Mutations in a nanobody against a cyclophilin TM1367-like domain

The starting design was a nanobody (VHH) that sat on a largely strand-built surface of a cyclophilin TM1367-like domain-containing protein from the TACK group, with CDR2 making most of the contact. All complexes described here were modeled, and the binding outcomes were predicted from them rather than measured.

Target sequence: MKRLRVYTKATGFVEIELLYDRNPKTVNAVLRVLPIESMALRWGDEVYFEVPVYIEKENAQEIVEKGDVAYWDTGHCICIFFGPTPATMRDEIRAAEPVNVFGRVIGDPEVFRRVRSGDKIRLELVRS

Starting nanobody: EVQLVESGGGLVQAGGSLRLSCVASGIDISLNTLAWYRQPPGNERDWVATILLRVPIYADSVKGRFTVSRDNAKNTLYLQMNSLEPEDTATYYCWDFSNQIWGQGTLVTVSS

Predicted starting complex, target first:
Amino acid sequence: MKRLRVYTKATGFVEIELLYDRNPKTVNAVLRVLPIESMALRWGDEVYFEVPVYIEKENAQEIVEKGDVAYWDTGHCICIFFGPTPATMRDEIRAAEPVNVFGRVIGDPEVFRRVRSGDKIRLELVRS
Amino acid sequence: EVQLVESGGGLVQAGGSLRLSCVASGIDISLNTLAWYRQPPGNERDWVATILLRVPIYADSVKGRFTVSRDNAKNTLYLQMNSLEPEDTATYYCWDFSNQIWGQGTLVTVSS
């Protein structure tokens, strides 16, 4: 199966498995624009970055899991969640708005805590 | 050095309005995610509003009554608070996610 990897100076390469069963249109839309170079931003325990993807909500969800990688249509961003956001209530991880989860971080998503707003971020296809 | 200075707090009757300002120095607010938080008396700080890129987002408790905006030329984040309720009484803080810095806060008291 196809995998993505994301790179920042702070994290090195981190691989992402694709979740075709959740949001297949979102997966395909992201694949069409790879590689992506962008600028990372922080919002609590979330890293997000603008991407040239212009699709709407698919099977969007507001509550996500640690390590989820999602597309936020309002901001045209990919989001990587690794813990609570400012929108979180209690023991949940909550996106600002419902998002299309299309991937999951392979390995420990806590490495994204090292990312600062303004860091360069690159998303690309892993060829096998 | 990064500093955030809030102003505009005060005493207001229920149903009234206030506009808060957060003047930033040492950072460019167009390149940083800033947020408004508030701390009611005897409670934890709660998120109020943020601009993510160009998209304003709000906590459910203030949606439709509060408006967050910014003036990049003045390096200032604003919070327009309308239809204030006694439950909005709190110290309001500006927060910078990138540098993990709070402002000193500005007190808003809403009387019934």

Residues were numbered sequentially along each chain, not by an antibody scheme. Binder Trp47, Thr50, Leu52, Ile57 and Phe97 gathered around target Trp43. Nearby, binder Thr33, Leu52 and Leu53 met target Tyr48, while binder Leu52 and Val55 lay against target Trp72. Binder Arg54 formed a salt bridge with target Glu50, and binder Ser98 hydrogen-bonded to target Ser117. Each mutant was made from, and compared with, the best design so far, termed the baseline.

1. Mutating binder arginine 54 to threonine and serine 98 to histidine was predicted to impair binding severely. The mutant could not be placed reliably on the target. Threonine lacked the charge for the CDR2 salt bridge to target Glu50, and histidine may have disturbed the CDR3 hydrogen bond to target Ser117.

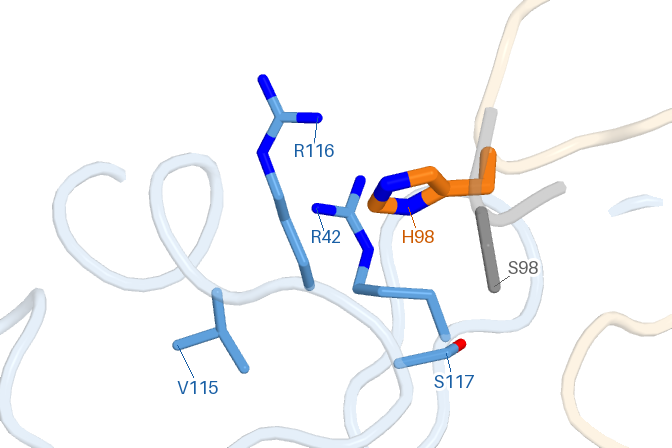
Serine 98 to histidine near target Arg116 and Ser117, with the old side chain gray, the new one orange and target residues blue. The close-ups each come from a single predicted structure, whose polar contacts are dashed; the text follows the consensus of the predictions, so the two can differ.

2. With CDR2 leucine 53 changed to asparagine and isoleucine 57 to phenylalanine, the nanobody ranked far worse, and its position was uncertain. Leu53 had rested on target Leu41 and Tyr48, and Ile57 on target Trp43 and Ala96. A polar amide may have suited the first patch poorly, or a rigid ring crowded the second.

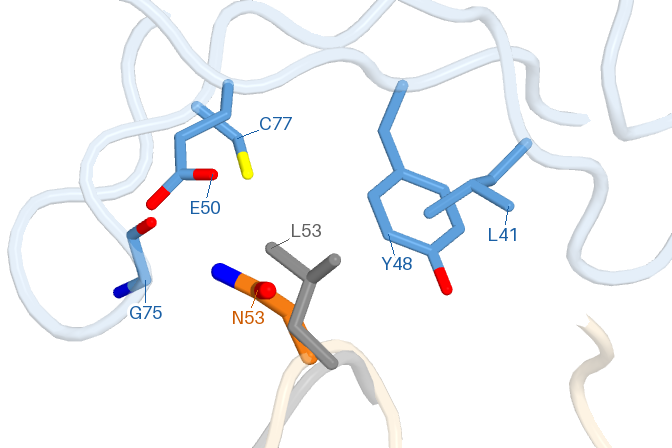
Leucine 53 to asparagine, superimposed on the baseline pose near target Leu41, Tyr48 and Glu50.

3. The binder mutations leucine 31 to proline and leucine 53 to threonine were expected to hurt considerably. No dependable complex emerged. Leu31 had only grazed target Leu41, but proline could have reshaped CDR1, and threonine offered less nonpolar surface to target Leu41 and Tyr48.

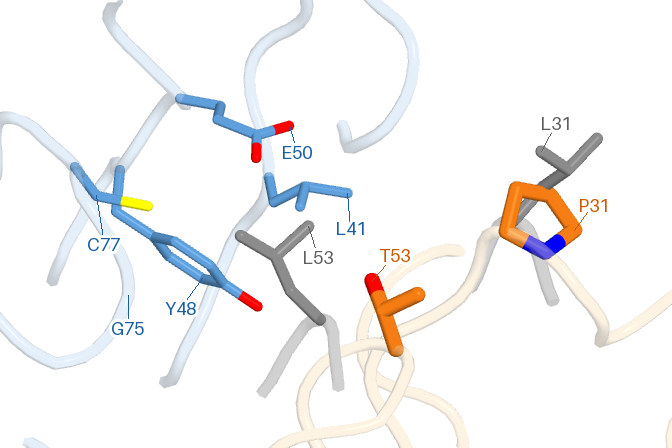
Leucine 53 to threonine and leucine 31 to proline, overlaid on the baseline pose near target Leu41 and Tyr48.

4. Predicted binding was improved by changing CDR3 asparagine 99 to aspartate. The mutation added negative charge with little change in size. Neither residue held a steady contact with the target, so the contacts did not explain the gain. This mutant became the baseline.

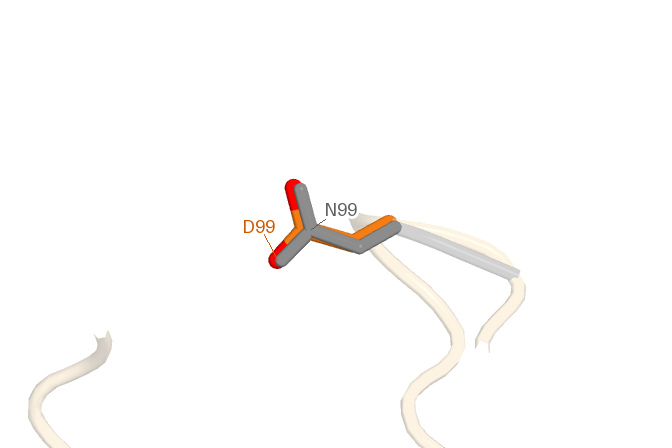
Asparagine 99 to aspartate, with no target residue close enough to be drawn.

5. A mutant carrying CDR2 leucine 52 to tryptophan and valine 55 to leucine was predicted to bind far worse. Leu52 had fitted among target Trp43, Tyr48 and Trp72, with Val55 against target Trp72 and Thr74. Both replacements were larger and may have crowded this aromatic patch, although the model was too uncertain to show it.

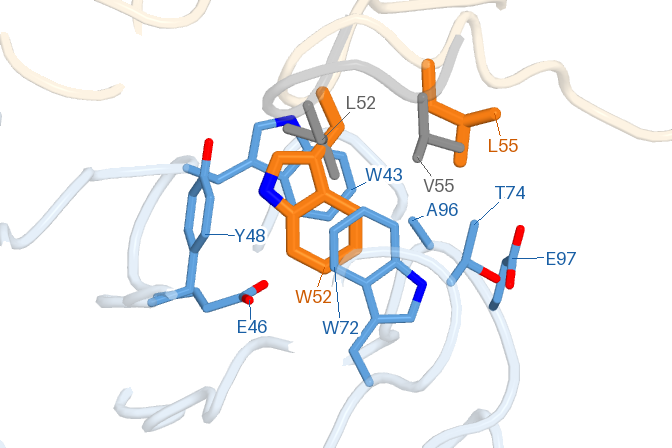
Leucine 52 to tryptophan and valine 55 to leucine beside target Trp43, Tyr48, Trp72 and Thr74.

6. Changing CDR2 leucine 52 to arginine and isoleucine 57 to valine was predicted to improve binding greatly. Arg52 kept the contacts with target Trp43, Tyr48 and Trp72, reached Ala96 and formed a salt bridge with Glu46. Val57 stayed against target Ala96. Relative to the baseline, binder Thr50 gained packing against target Trp43, and binder Leu53 lost it against target Tyr48. Arginine plausibly suited the site because its long chain could lie along the rings while its charged tip met the acid, though neither mutation was tested alone. Both were carried forward.

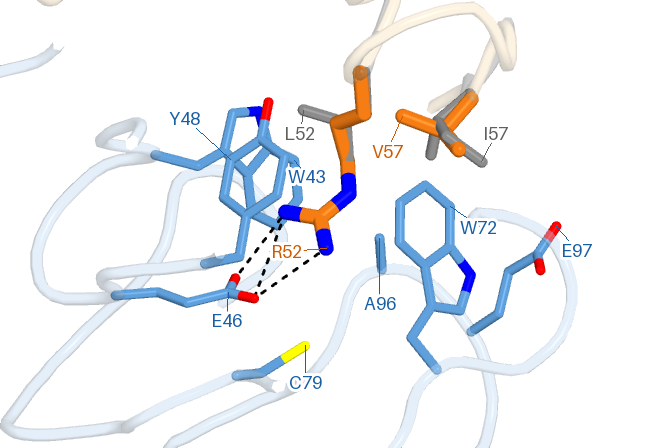
Leucine 52 to arginine and isoleucine 57 to valine near target Trp43, Glu46, Tyr48, Trp72 and Ala96.

7. The combination of binder valine 55 to arginine and phenylalanine 97 to tryptophan ranked far worse. Both positions kept their partners. Arg55 added a hydrogen bond to the backbone of target Thr74, Trp97 reached target Thr85, and binder Val57 touched target Glu97. The contacts did not account for the loss, although the extra bulk may have carried a cost.

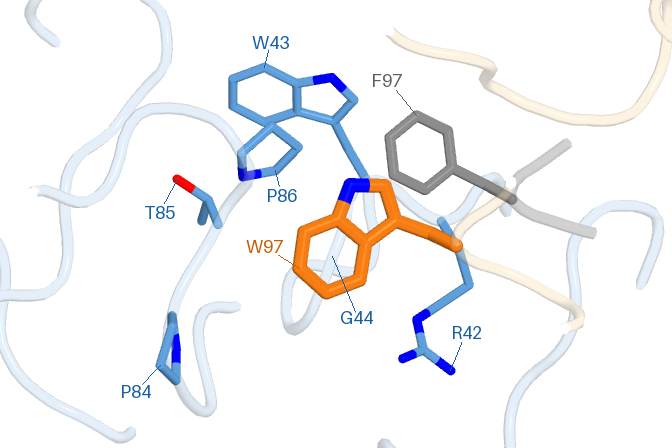
Phenylalanine 97 to tryptophan beside target Trp43, Gly44, Thr85 and Pro86.

8. Predicted binding was sharply reduced when binder valine 57 was mutated to serine and phenylalanine 97 to leucine. The docking was unresolved. Serine may have given up nonpolar contact with target Ala96, and leucine lacked the flat ring that had lain against target Trp43, Gly44 and Pro86.

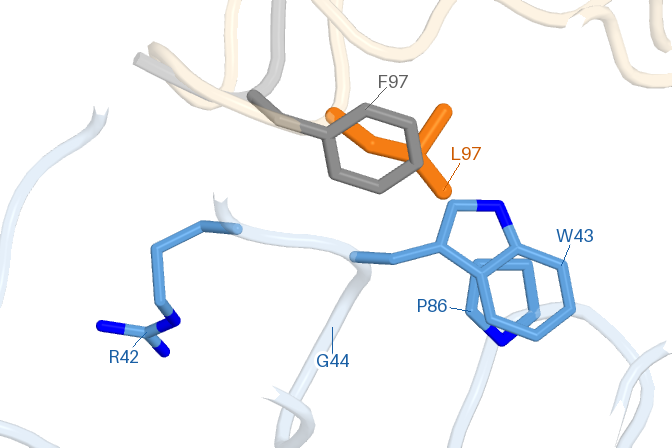
Phenylalanine 97 to leucine near target Trp43, Gly44 and Pro86.

9. On its own, CDR3 phenylalanine 97 to histidine was expected to hurt. Histidine lay against target Arg42 and Gly44, hydrogen-bonding to the former and to the backbone of the latter, but it left target Trp43 and Pro86. The new polar bonds apparently did not repay the lost hydrophobic packing.

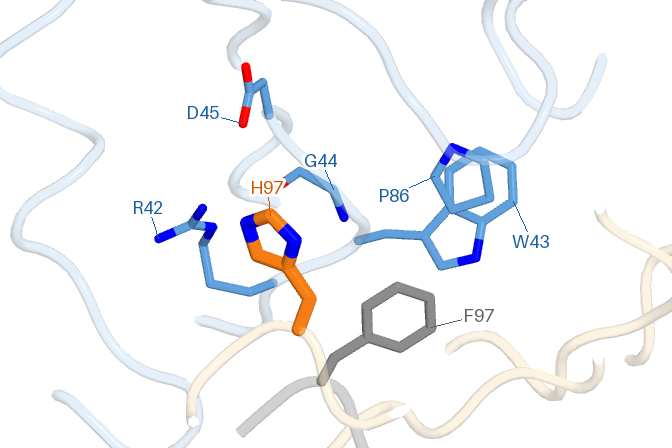
Phenylalanine 97 to histidine near target Arg42, Trp43, Gly44 and Pro86.

10. Mutating CDR3 glutamine 100 to arginine left predicted binding essentially unchanged. Neither side chain engaged the target consistently, which fitted the lack of effect. The baseline was retained.

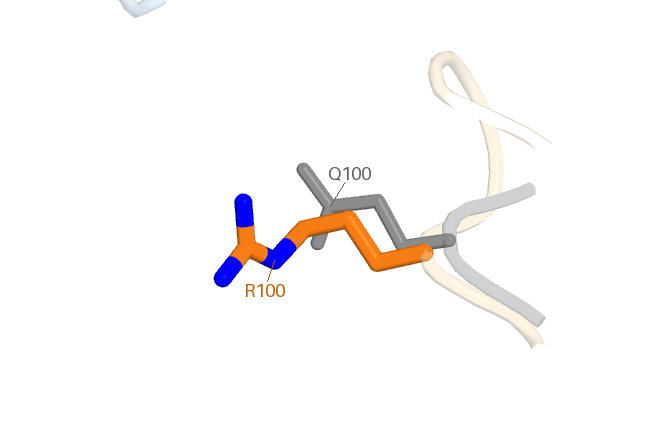
Glutamine 100 to arginine, with no target residue near enough to appear.

11. Binder leucine 31 to aspartate, together with threonine 50 to isoleucine, was predicted to impair binding heavily. No clear binding mode was found. Leu31 had made no lasting contact in the baseline, whereas Thr50 had both touched and hydrogen-bonded to target Trp43. Loss of that hydroxyl was a plausible cause, but the new CDR1 charge could not be excluded.

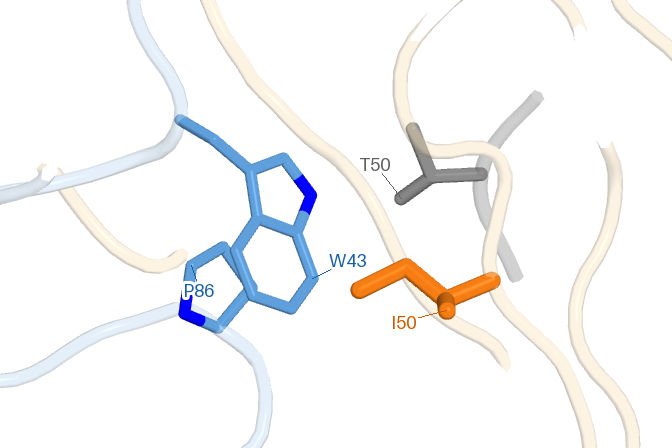
Threonine 50 to isoleucine beside target Trp43 and Pro86.

12. The nanobody ranked far worse with threonine 33 and arginine 52 each changed to serine, and it had no well-defined placement. Thr33 in CDR1 had only brushed the target in this baseline. The likelier cost lay at position 52, where serine could neither span the target's aromatic patch nor form the salt bridge to its Glu46.

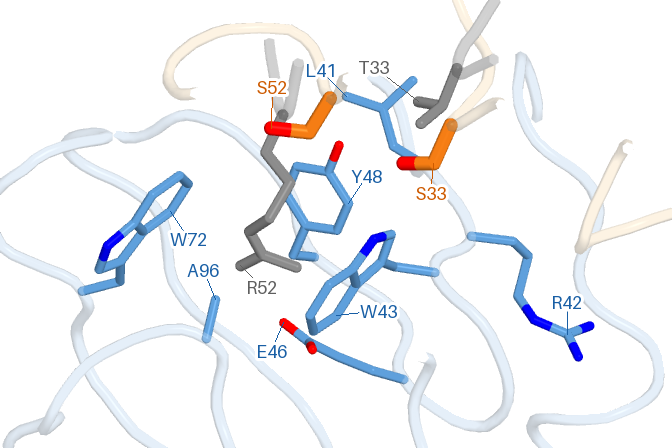
Arginine 52 to serine and threonine 33 to serine near target Trp43, Glu46, Tyr48 and Trp72.

13. Returning CDR2 arginine 52 to leucine while changing leucine 53 to glycine reduced predicted binding. Leu52 kept the aromatic contacts but lost target Glu46 and Ala96. Gly53 gave up packing against target Leu41 and Glu50, although its backbone hydrogen-bonded to Tyr48. Elsewhere, binder Leu31 met target Met39, and binder Thr33 and Ser98 bonded to the backbones of target Arg42 and Ser117, respectively. These gains seemed insufficient to offset the losses.

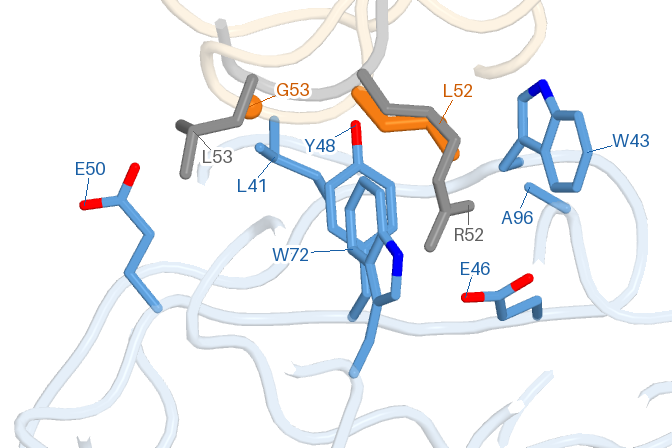
Arginine 52 to leucine and leucine 53 to glycine near target Leu41, Trp43, Glu46 and Tyr48.

14. CDR2 leucine 53 to aspartate and valine 55 to leucine were together expected to hurt substantially. The complex could not be modeled with confidence. Aspartate would have put a negative charge beside target Leu41 and the like-charged Glu50, while leucine may have fitted less well than valine against target Trp72 and Thr74.

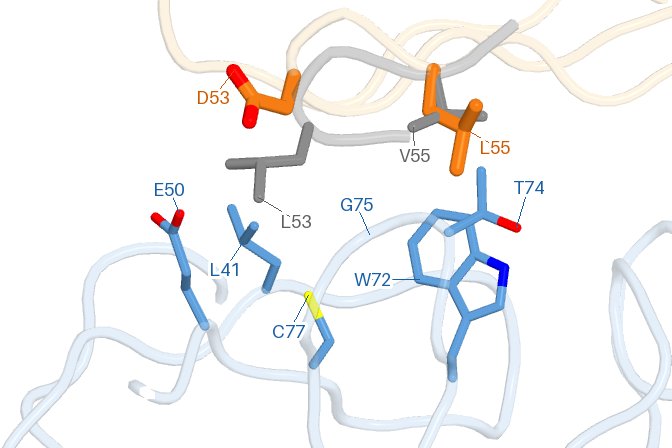
Leucine 53 to aspartate and valine 55 to leucine, overlaid on the baseline pose near target Leu41, Glu50 and Trp72.

15. With arginine 54 mutated to phenylalanine and phenylalanine 97 to tyrosine, the nanobody was predicted to bind worse. The salt bridge to target Glu50 gave way to a glancing contact. Tyr97 stayed against target Trp43 and Pro86 and hydrogen-bonded to Trp43, but lost Gly44. Either the missing charge pair or the added hydroxyl could have been responsible.

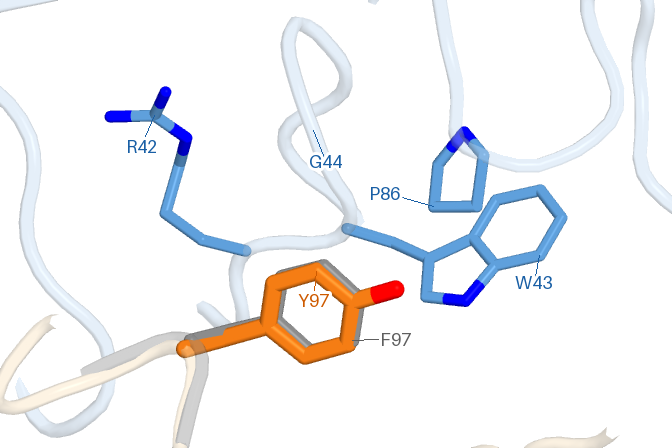
Phenylalanine 97 to tyrosine beside target Trp43, Gly44 and Pro86.

16. Predicted binding was greatly reduced by CDR2 arginine 54 to glutamine and valine 55 to asparagine. The mutant's orientation remained in doubt. Neutral glutamine could not reproduce the ion pair with target Glu50, and polar asparagine was probably a poorer partner for the ring of target Trp72.

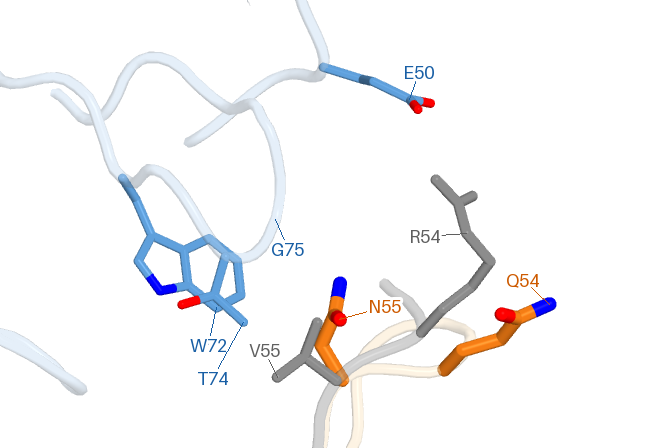
Valine 55 to asparagine and arginine 54 to glutamine, superimposed on the baseline pose near target Glu50, Trp72 and Thr74.

17. The mutant combining CDR3 serine 98 to asparagine and glutamine 100 to arginine ranked better. Where serine had only hydrogen-bonded to target Ser117, Asn98 lay against both Arg116 and Ser117, bonding to the backbone of Ser117 and, through its own backbone, to Arg116. Binder Asp99 now formed a salt bridge with target Arg116, and binder Leu31 reached target Met39. Arg100 made no stable contact and had been neutral alone in mutant 10, which pointed to Asn98, although the two may have cooperated. Both mutations entered the baseline.

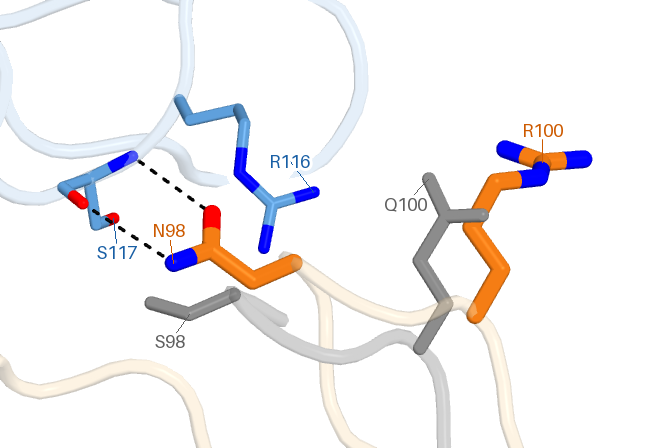
Serine 98 to asparagine and glutamine 100 to arginine, shown with target Arg116 and Ser117.

18. Changing CDR3 phenylalanine 97 to proline and asparagine 98 to phenylalanine was predicted to impair binding severely. Pro97 no longer held target Trp43, Gly44 or Pro86, and Phe98 touched target Arg116 without the former hydrogen bonds. Binder Asp99 also lost its salt bridge, though binder Val57 gained contact with target Glu97. A ring placed one position along apparently could not replace these interactions.

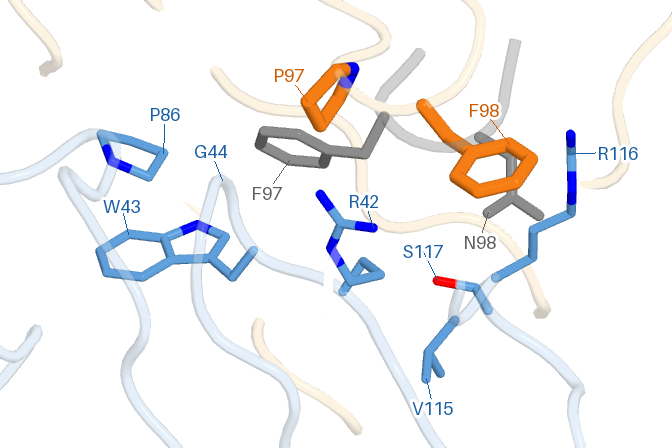
Asparagine 98 to phenylalanine and phenylalanine 97 to proline near target Trp43, Pro86, Arg116 and Ser117.

19. The single CDR3 mutation aspartate 99 to serine ranked worse. It removed the salt bridge to target Arg116, and the backbone of binder Asn98 lost its hydrogen bond to the same residue. Binder Arg100 now lay close to that positively charged side chain. Aspartate therefore seemed both to secure Arg116 and to offset the neighboring positive charge.

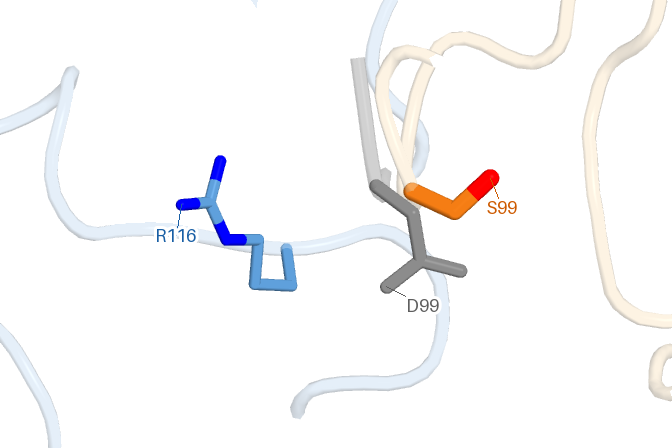
Aspartate 99 to serine beside target Arg116.

Mutant 17 was the best design overall. It ranked far better than the starting nanobody, and its interface was predicted with confidence. It carried leucine 52 to arginine, isoleucine 57 to valine, serine 98 to asparagine, asparagine 99 to aspartate and glutamine 100 to arginine.

Final nanobody: EVQLVESGGGLVQAGGSLRLSCVASGIDISLNTLAWYRQPPGNERDWVATIRLRVPVYADSVKGRFTVSRDNAKNTLYLQMNSLEPEDTATYYCWDFNDRIWGQGTLVTVSS

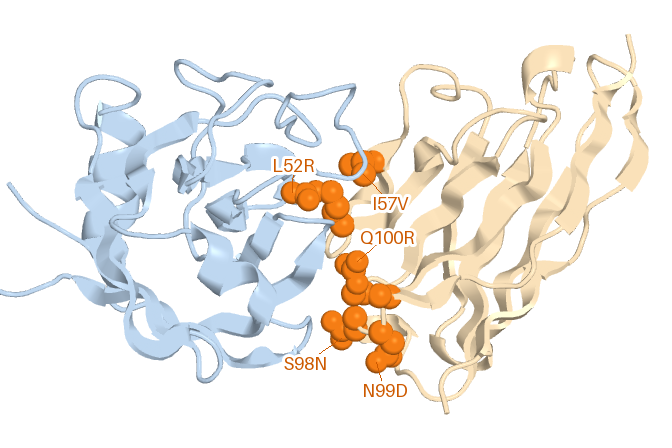
The final complex, with the target pale blue, the binder pale orange and side chains that differ from the start as orange spheres.

The predictions favored a binder that covered the target's aromatic patch of Trp43, Tyr48 and Trp72 and paired with the charges around it. Binder Arg52 did both, lying along the rings and reaching target Glu46. Framework Trp47, the hydroxyl-bearing Thr50 and the plain aromatic ring of Phe97 surrounded target Trp43. Modest aliphatic side chains were favored alongside them, with binder Leu53 on target Leu41, Val55 on target Trp72 and Val57 on target Ala96. The preferred polar partners were a positive residue at binder position 54 for target Glu50, an amide at 98 for the target's Arg116–Ser117 loop, and an acid at 99 for Arg116.

The predictions disfavored removing these charge pairs, replacing binder Phe97 or Thr50, placing tryptophan or serine at 52, putting polar residues or glycine at 53, and making 55 larger or polar. Most of those warnings came from paired mutations and were correspondingly tentative. Added hydrogen bonds did not by themselves ensure better predicted binding, particularly when they came at the expense of packing against target Trp43.